The target is a GST N-terminal domain-containing protein from Spodoptera: MPKKLSYFNLNGLAEPIRYILHYTNQEFEDVRYDVYSWPDPKIKASLPYGQFPVYEEDGRVLTKAWPSPNVVPTLSWGDFVFCGVIEASDMFLGIELSKDYPAVGTLVQHIRNLPGVKEYVKSIGPYTIDLARFKYKK

The starting design is a 93-residue minibinder: DLRAILKEAGLLDDDDDDDDDFDLDDFDDFDDDDYDDDDELFEAKRDRIIKLAKFILDNLGKNSKATPEKRQRYMILAAYYLQNQIMSFYFGQ

Predicted complex (target, then binder):
């Protein structure tokens, strides 16, 4: 499989990429690492820039290039990015932005119900994170 | 420069009058040393990022000077900035 995405086992910076790949019906290797053991010097040294996410296509590492074909005319990859950031913000910050910003909720629901994405979302289920494990990390 | 990016996209134009809870200069000036208690420091850092998220969302759509493409570009940059602040806070990256 020529496409490979490496990131933590959570939404974060990778979930928009996963949504796009699933929506465009792209086969890719979804490699996930344990966030609670990061930074791991062994893993960090193995990464091209010592950081996640790492996206590879046809043997090339693309650190800022996204797999962003023109999606449908009513959606752009920016909509996927925004949706992913909203979901991650809710999880990490313990809030629900759609309560004060209904249009945000509409976008998130729309993206999560897209063909390919809907099946992925159902297959992966909700993300959880134990924020207390990071409270005193420096 | 995030301030310049947000201003050009219209996400910053009314910060003096719009929201007493958020000031981008105060956000940039956050000092860990102002807090003696690690629990208070953690909550203060989280709350400041929550305010950033709401500031970004409150100011979406205000700048009529930007083309739809320019607005989308700056929305994406603001979203990445927010996500990087969150990841840096929790994971030190």
């Amino acid at each position: 499989m020529p496409k490979k995405l490496s990131y933590f086992n959570l939404n974060g910076l990778a979930e928009p990429i996963r949504y796009i790949l699933h929506y465009t019906n792209q086969e890719f290797e979804d490699v996930r690492y344990d966030v609670y053991s990061w930074p791991d010097p062994k893993i960090k040294a193995s990464l091209p820039y010592g950081q996640f996410p790492v996206y590879e296509e046809d043997g090339r590492v693309l650190t800022k290039a996204w797999p962003s074909p023109n999606v449908v005319p009513t959606l752009s990859w920016g909509d996927f990015v925004f949706c992913g950031v909203i979901e991650a913000s809710d999880m990490f910050l313990g809030i629900e932005l759609s309560k004060d910003y209904p249009a945000v909720g509409t976008l998130v629901q729309h993206i999560r119900n897209l063909p390919g994405v809907k099946e992925y979302v159902k297959s992966i289920g909700p993300y959880t994170i134990d924020l207390a494990r990071f409270k005193y990390k420096k | 420069d995030l301030r310049a990016i947000l201003k050009e996209a219209g996400l910053l134009d009314d910060d003096d009058d719009d929201d007493d809870d958020f000031d981008l200069d105060d956000f940039d000036d956050f000092d860990d040393d102002d807090y003696d208690d690690d629990d208070e420091l953690f909550e203060a850092k989280r709350d400041r990022i929550i305010k950033l998220a709401k500031f970004i969302l409150d100011n979406l759509g205000k700048n009529s000077k930007a083309t739809p493409e320019k607005r989308q570009r700056y929305m994406i940059l603001a979203a990445y900035y927010l996500q990087n602040q969150i990841m840096s806070f929790y994971f030190g990256q």

The site is a largely helical, hydrophobic surface. Binder helix 3 lies along target Phe82, Leu93 and Tyr101, while helix 4 crosses target Val85 and Phe92. All structures here are models, and all binding outcomes are predictions drawn from them. Each candidate makes its swaps in the best binder design so far.

How does the Asp39→Asn + Lys54→Leu + Leu57→Lys candidate bind compared with the starting design? More weakly, by prediction, and it cannot be placed reliably. Binder Leu57 sat among target Phe82, Ile86, Leu97, Tyr101 and Val104, where a charge is probably costly.

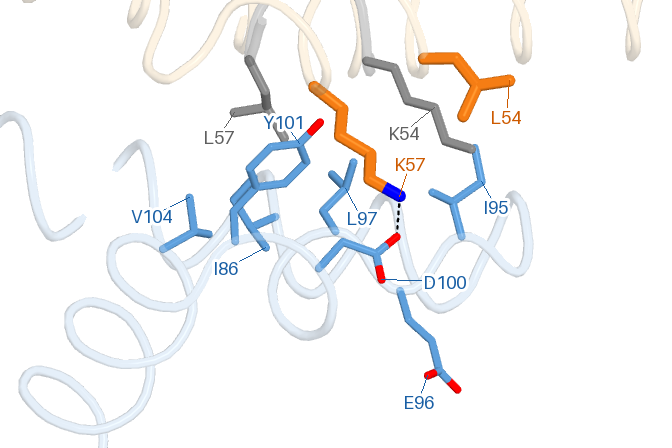
Leu57→Lys and Lys54→Leu near target Leu97, Tyr101 and Val104, with old side chains gray, new ones orange and target residues blue. Throughout, dashed lines are the polar contacts of just the one model drawn; some don't hold up in repeat predictions, and the text doesn't count them.

With Ala79→Tyr + Tyr80→Val + Met87→Lys, does the binder hold on any differently? Yes, its modelled hold weakens. Binder Tyr79 adds target Ile86, but Val80 gives up target Leu13. Lys87 trades the target's Phe8 and Phe92 rings for a backbone hydrogen bond, perhaps a poor exchange.

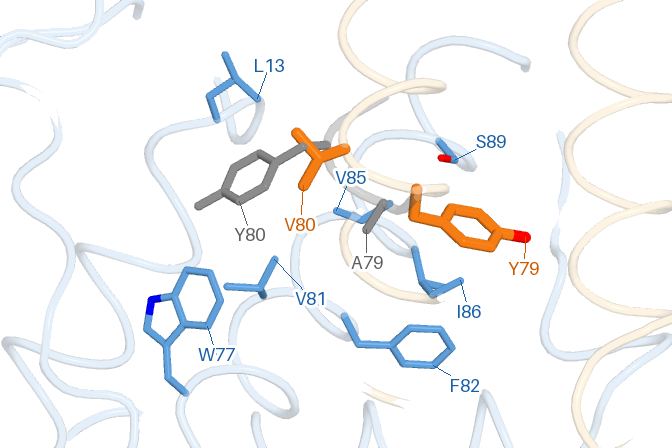
Ala79→Tyr and Tyr80→Val near target Leu13, Val81 and Ile86.

What does Asp39→Val + Leu57→Val do to affinity? It leaves predicted affinity about unchanged. Binder Asp39 hardly reached the target, and Val57 keeps only target Tyr101 and Val104, suggesting leucine's full reach is dispensable.

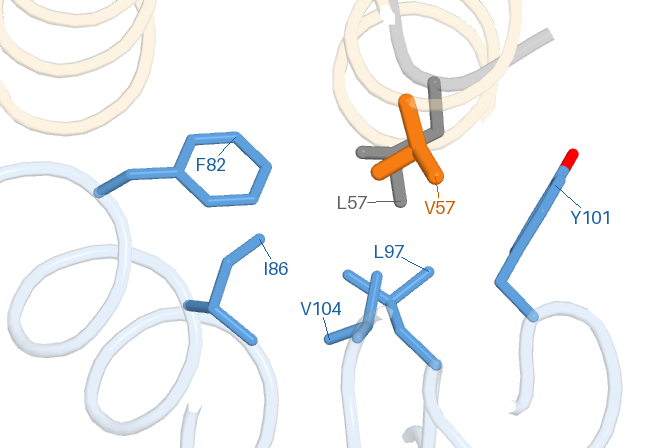
Leu57→Val near target Phe82, Tyr101 and Val104.

Would Phe42→Gly + Leu60→Ala + Gln72→Ala disrupt binding? Yes, predicted binding falls. The shortened side chains lose, respectively, contact with target Lys135, contact with Phe82 and a hydrogen bond to Ser76. Any of these could matter.

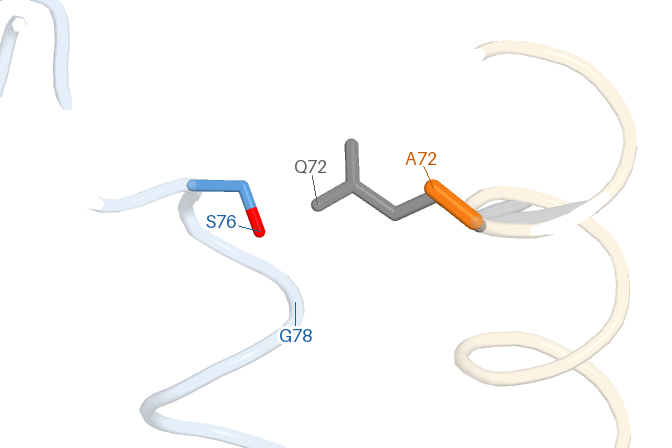
Gln72→Ala near target Ser76 and Gly78.

How does Ala79→Gly + Tyr80→Gln compare with the best design so far? It is predicted to bind more tightly, and both swaps carry forward. Both new residues only graze the target, but binder Ile56 gains target Phe82 and binder Gln83 hydrogen-bonds to the target's Gly12 backbone. Less bulk may let the helices settle better.

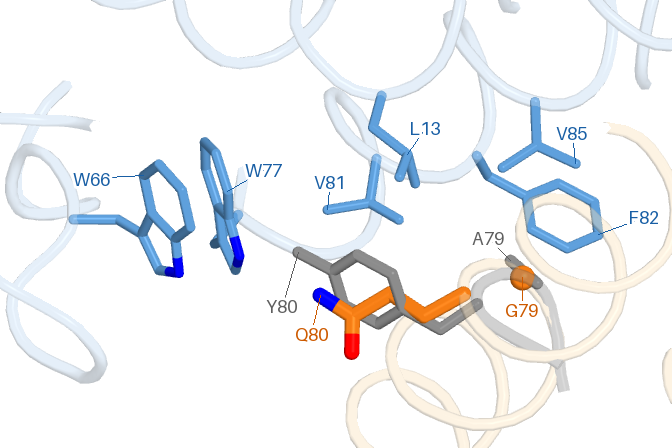
Tyr80→Gln and Ala79→Gly near target Leu13, Val81 and Val85.

If we swap in Leu82→Tyr + Met87→Glu, does the hold change? Yes, it is expected to loosen. Binder Tyr82 hydrogen-bonds to target Ser89, and Glu87 to target Tyr7 and the Leu13 backbone. These bonds may not repay burying a charge and losing methionine's contact with target Phe92.

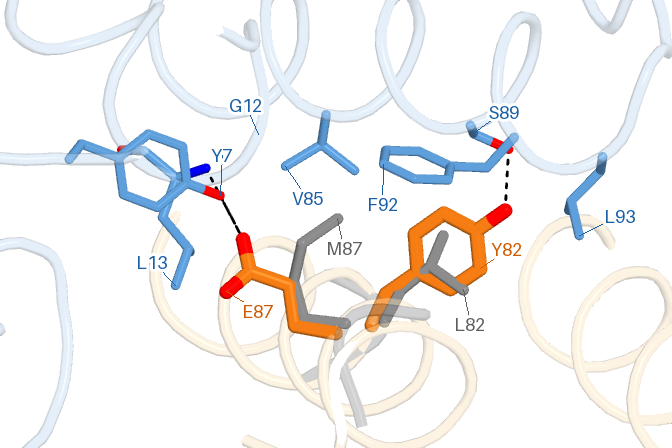
Met87→Glu and Leu82→Tyr near target Tyr7, Ser89 and Phe92.

What does Asp38→Glu + Leu57→Ala + Phe91→Met do to affinity? It raises predicted affinity, and all three swaps are kept. Binder Glu38 stays against target Tyr136. Ala57 retains only target Tyr101, while binder Leu60 gains target Ala103 and Val104, possibly using the freed room. Flexible Met91 leaves target Phe92 and Ile129 but reaches Phe8. No single swap can take the credit.

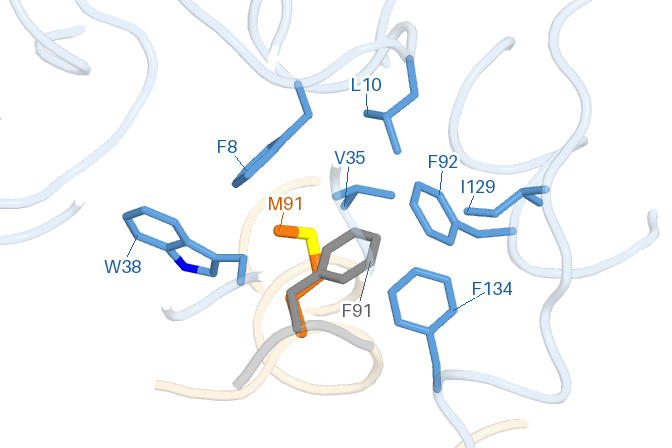
Phe91→Met near target Phe8, Val35 and Phe134.

Would Glu38→Asp + Ala53→Arg + Met87→Ala disrupt binding? Yes, the modelled binding weakens. Binder Arg53 gains a salt bridge to target Asp90, but Ala87 loses target Phe92, and Leu60 slips off target Ala103 and Val104. The lost hydrophobic contact may outweigh the new charge pair.

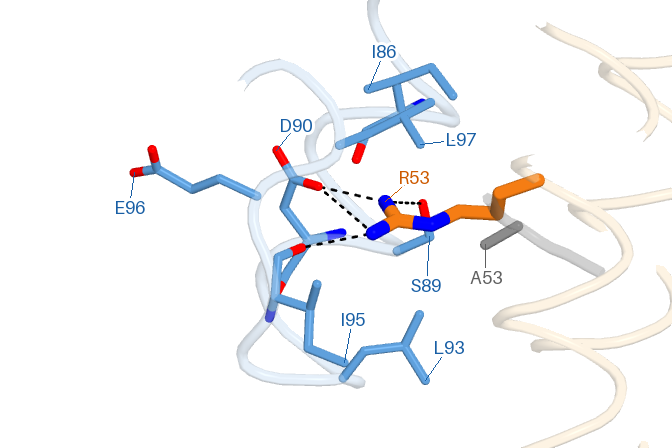
Ala53→Arg near target Ser89, Asp90 and Leu93.

How does the Glu38→Gln + Ala57→Thr + Tyr74→Val candidate bind? Less tightly than the best design so far, by prediction. Binder Thr57 reaches more of the target than alanine did, but Gln38 loses target Tyr136, and both Val74 and Ile56 lose target Phe82. Uncovering that ring is a plausible cost.

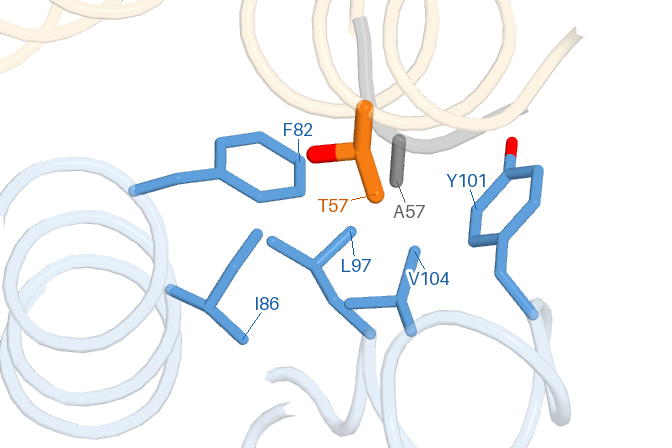
Ala57→Thr near target Ile86, Leu97 and Tyr101.

With Glu38→Met + Phe42→Tyr + Ile50→Leu, does the binder hold on differently? Not really; the prediction is much the same. Binder Met38 drifts from target Tyr136, while the two conservative swaps preserve contacts: Tyr42 with target Lys135, and Leu50 with target Leu93 and Ile95.

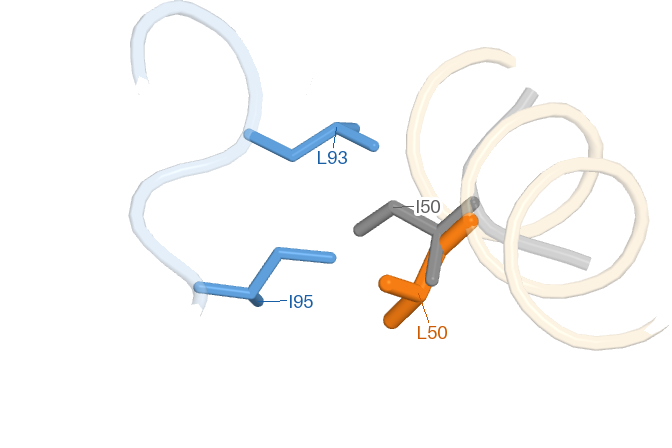
Ile50→Leu near target Leu93 and Ile95.

What does Tyr74→Asn + Met75→Ala + Leu82→Lys do to affinity? It lowers predicted affinity sharply, leaving no trustworthy arrangement of the complex. Binder Tyr74 and Met75 covered target Phe82, and Leu82 covered target Val85. Small or polar replacements probably serve that greasy surface poorly.

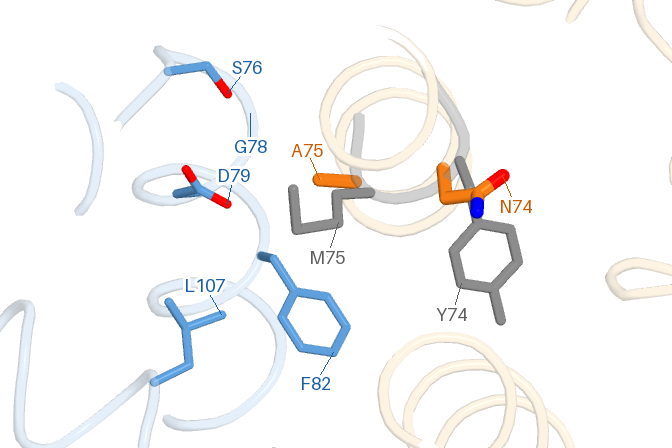
Met75→Ala and Tyr74→Asn near target Gly78, Asp79 and Phe82.

Would Ile49→Val + Lys54→Pro + Gln80→Arg disrupt binding? Yes, severely, in the model. Binder Val49 still meets target Leu93, Pro54 still meets target Tyr101, and Arg80 only skims the surface. Proline may distort helix 3, which would fit the lost contacts of binder Ile50 with target Ile95 and binder Leu60 with target Ala103.

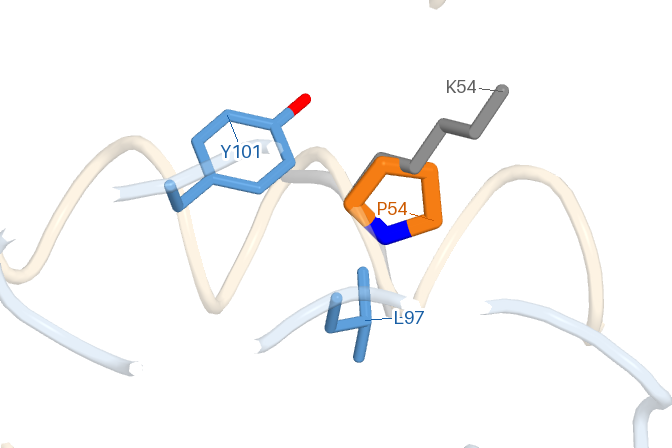
Lys54→Pro near target Leu97 and Tyr101.

How does Ala57→Asp + Gln83→Arg + Tyr90→Gly compare with the best design so far? Predicted binding is far weaker, and the binder shifts position. Its Asp57 brings charge to a hydrophobic patch, and Arg83 leaves target Leu13 and Val85 for Trp66. Gly90 forfeits tyrosine's hydrogen bond to the target's Phe92 backbone and its contacts with Phe92, Leu131 and Phe134.

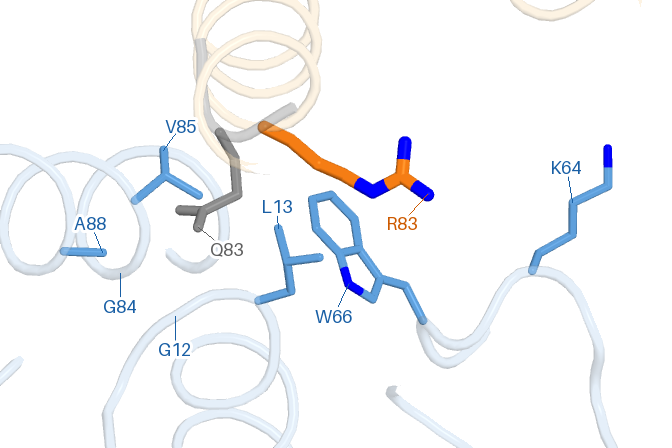
Gln83→Arg near target Leu13, Trp66 and Val85.

If we swap in Ile49→Leu + Lys54→Arg, does the hold change? Hardly, by prediction. Binder Leu49 keeps target Leu93, and Arg54 keeps target Tyr101 while adding a salt bridge to Asp100. Competition from water may make that bridge worth little.

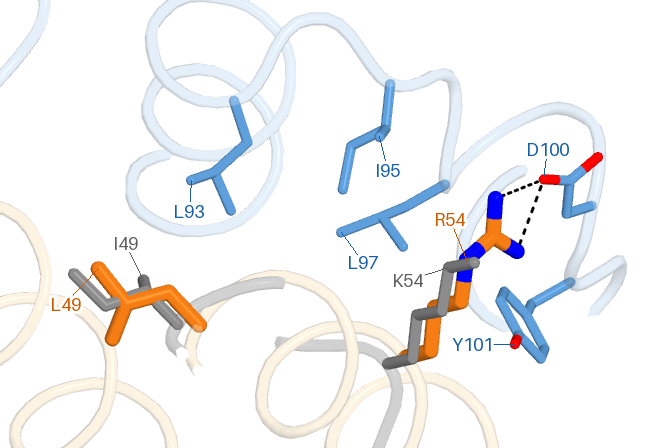
Lys54→Arg and Ile49→Leu near target Leu93, Asp100 and Tyr101.

What does Lys54→Tyr + Ile76→Phe + Gln80→Met do to affinity? It lowers the computed affinity. Binder Tyr54 hydrogen-bonds to target Asp100, Phe76 trades target Gly78 for Val81, and Met80 reaches target Trp66. The added bulk may unseat neighbours, as binder Leu60 loses target Ala103 and binder Tyr74 loses target Phe82.

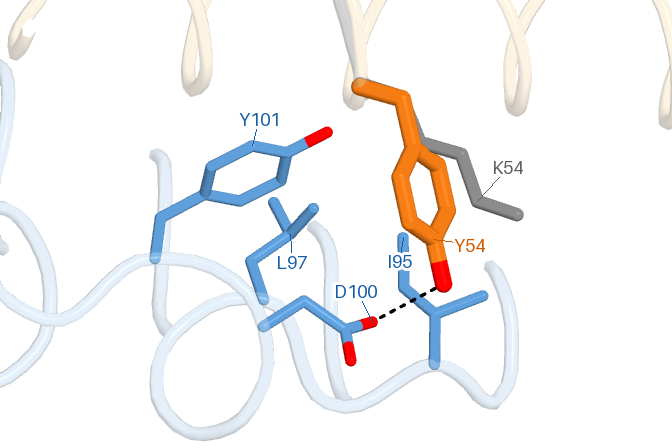
Lys54→Tyr near target Leu97, Asp100 and Tyr101.

Would Glu38→Gln + Ala57→Ile + Leu60→Phe disrupt binding? Yes, a large loss is predicted. Binder Ile57 fills the space by target Ile86 and Leu97, but Phe60 loses target Phe82, Ala103 and Val104. Binder Ile56 and Tyr74 also leave that Phe82 ring, suggesting crowding.

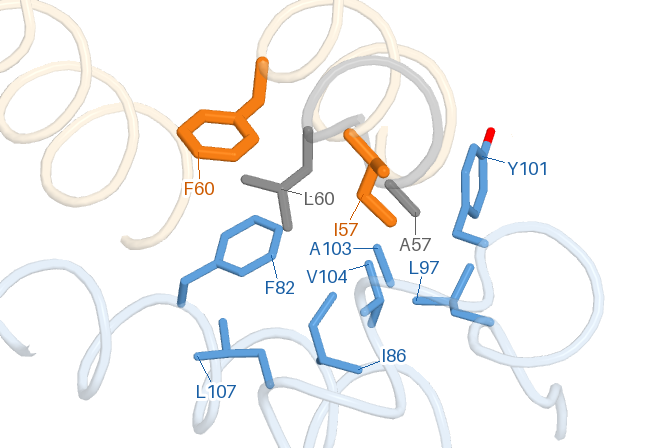
Ala57→Ile and Leu60→Phe near target Phe82, Ala103 and Val104.

How does the Arg46→Lys + Ala57→Gly + Tyr90→Val candidate bind? More weakly than the best design so far, in the model. Binder Lys46 and Val90 lose hydrogen bonds to the target backbone at Leu93 and Phe92, respectively, and Gly57 scarcely reaches target Tyr101. Those bonds may help anchor the helices.

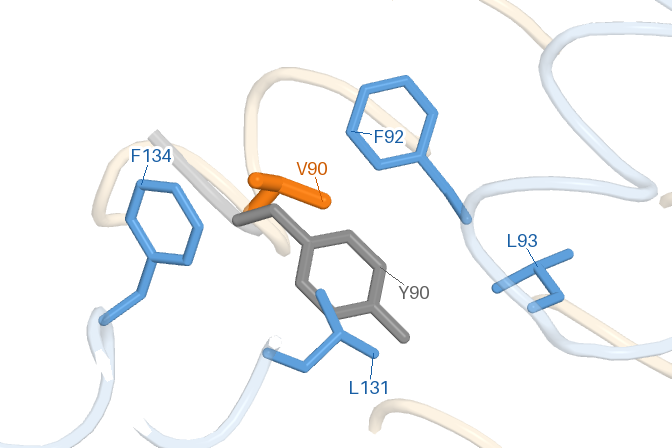
Tyr90→Val near target Phe92, Leu131 and Phe134.

With Phe42→Met + Asp58→Lys + Gln83→Gly, does the binder hold on differently? Yes, it is predicted to hold better, and the swaps are kept. Binder Met42 moves from target Lys135 to Lys138, Lys58 stays against target Tyr101, and Gly83 largely withdraws from target Leu13 and Val85. These contacts do not explain the gain.

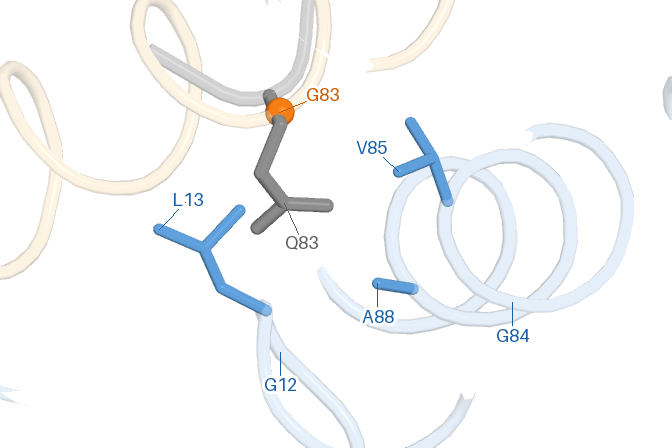
Gln83→Gly near target Gly12, Leu13 and Val85.

That candidate is the best overall, with a confidently modelled interface and far stronger predicted binding than the start. It carries Asp38→Glu + Phe42→Met + Leu57→Ala + Asp58→Lys + Ala79→Gly + Tyr80→Gln + Gln83→Gly + Phe91→Met: DLRAILKEAGLLDDDDDDDDDFDLDDFDDFDDDDYDDEDELMEAKRDRIIKLAKFIAKNLGKNSKATPEKRQRYMILAGQYLGNQIMSFYMGQ

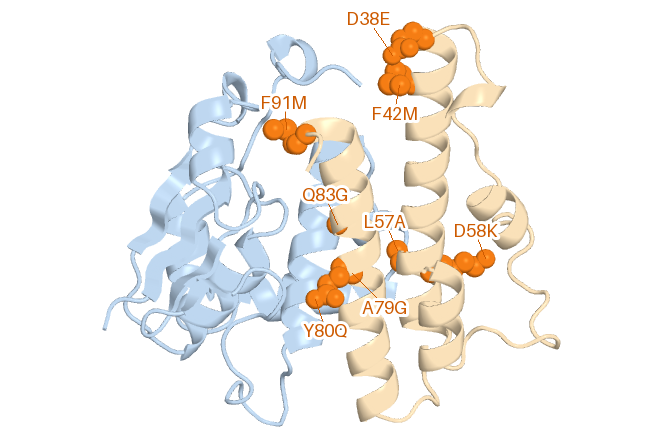
The final complex, with target pale blue, binder pale orange and side chains that differ from the start as orange spheres.

What does this target want from a binder? Swaps always came in groups, so each preference is an inference. The predictions favor hydrophobic cover of target Phe82 by binder Ile56, Leu60, Tyr74 and Met75, and of target Val85 by binder Leu82. They favor aliphatic residues at binder 49 and 50 against target Leu93, and methionines at binder 87 and 91 among the target's aromatic rings. Binder Arg46 and Tyr90 supply hydrogen bonds to the target backbone, and lysine or arginine suits binder 54 beside target Tyr101.

The predictions also favor restraint on the binder, with alanine at 57, glycine at 79 and 83, and glutamine at 80. They argue against charge at 57, 82 or 87, proline at 54, phenylalanine at 60, shrinking Tyr90, and trading hydrophobic cover for extra polar contacts.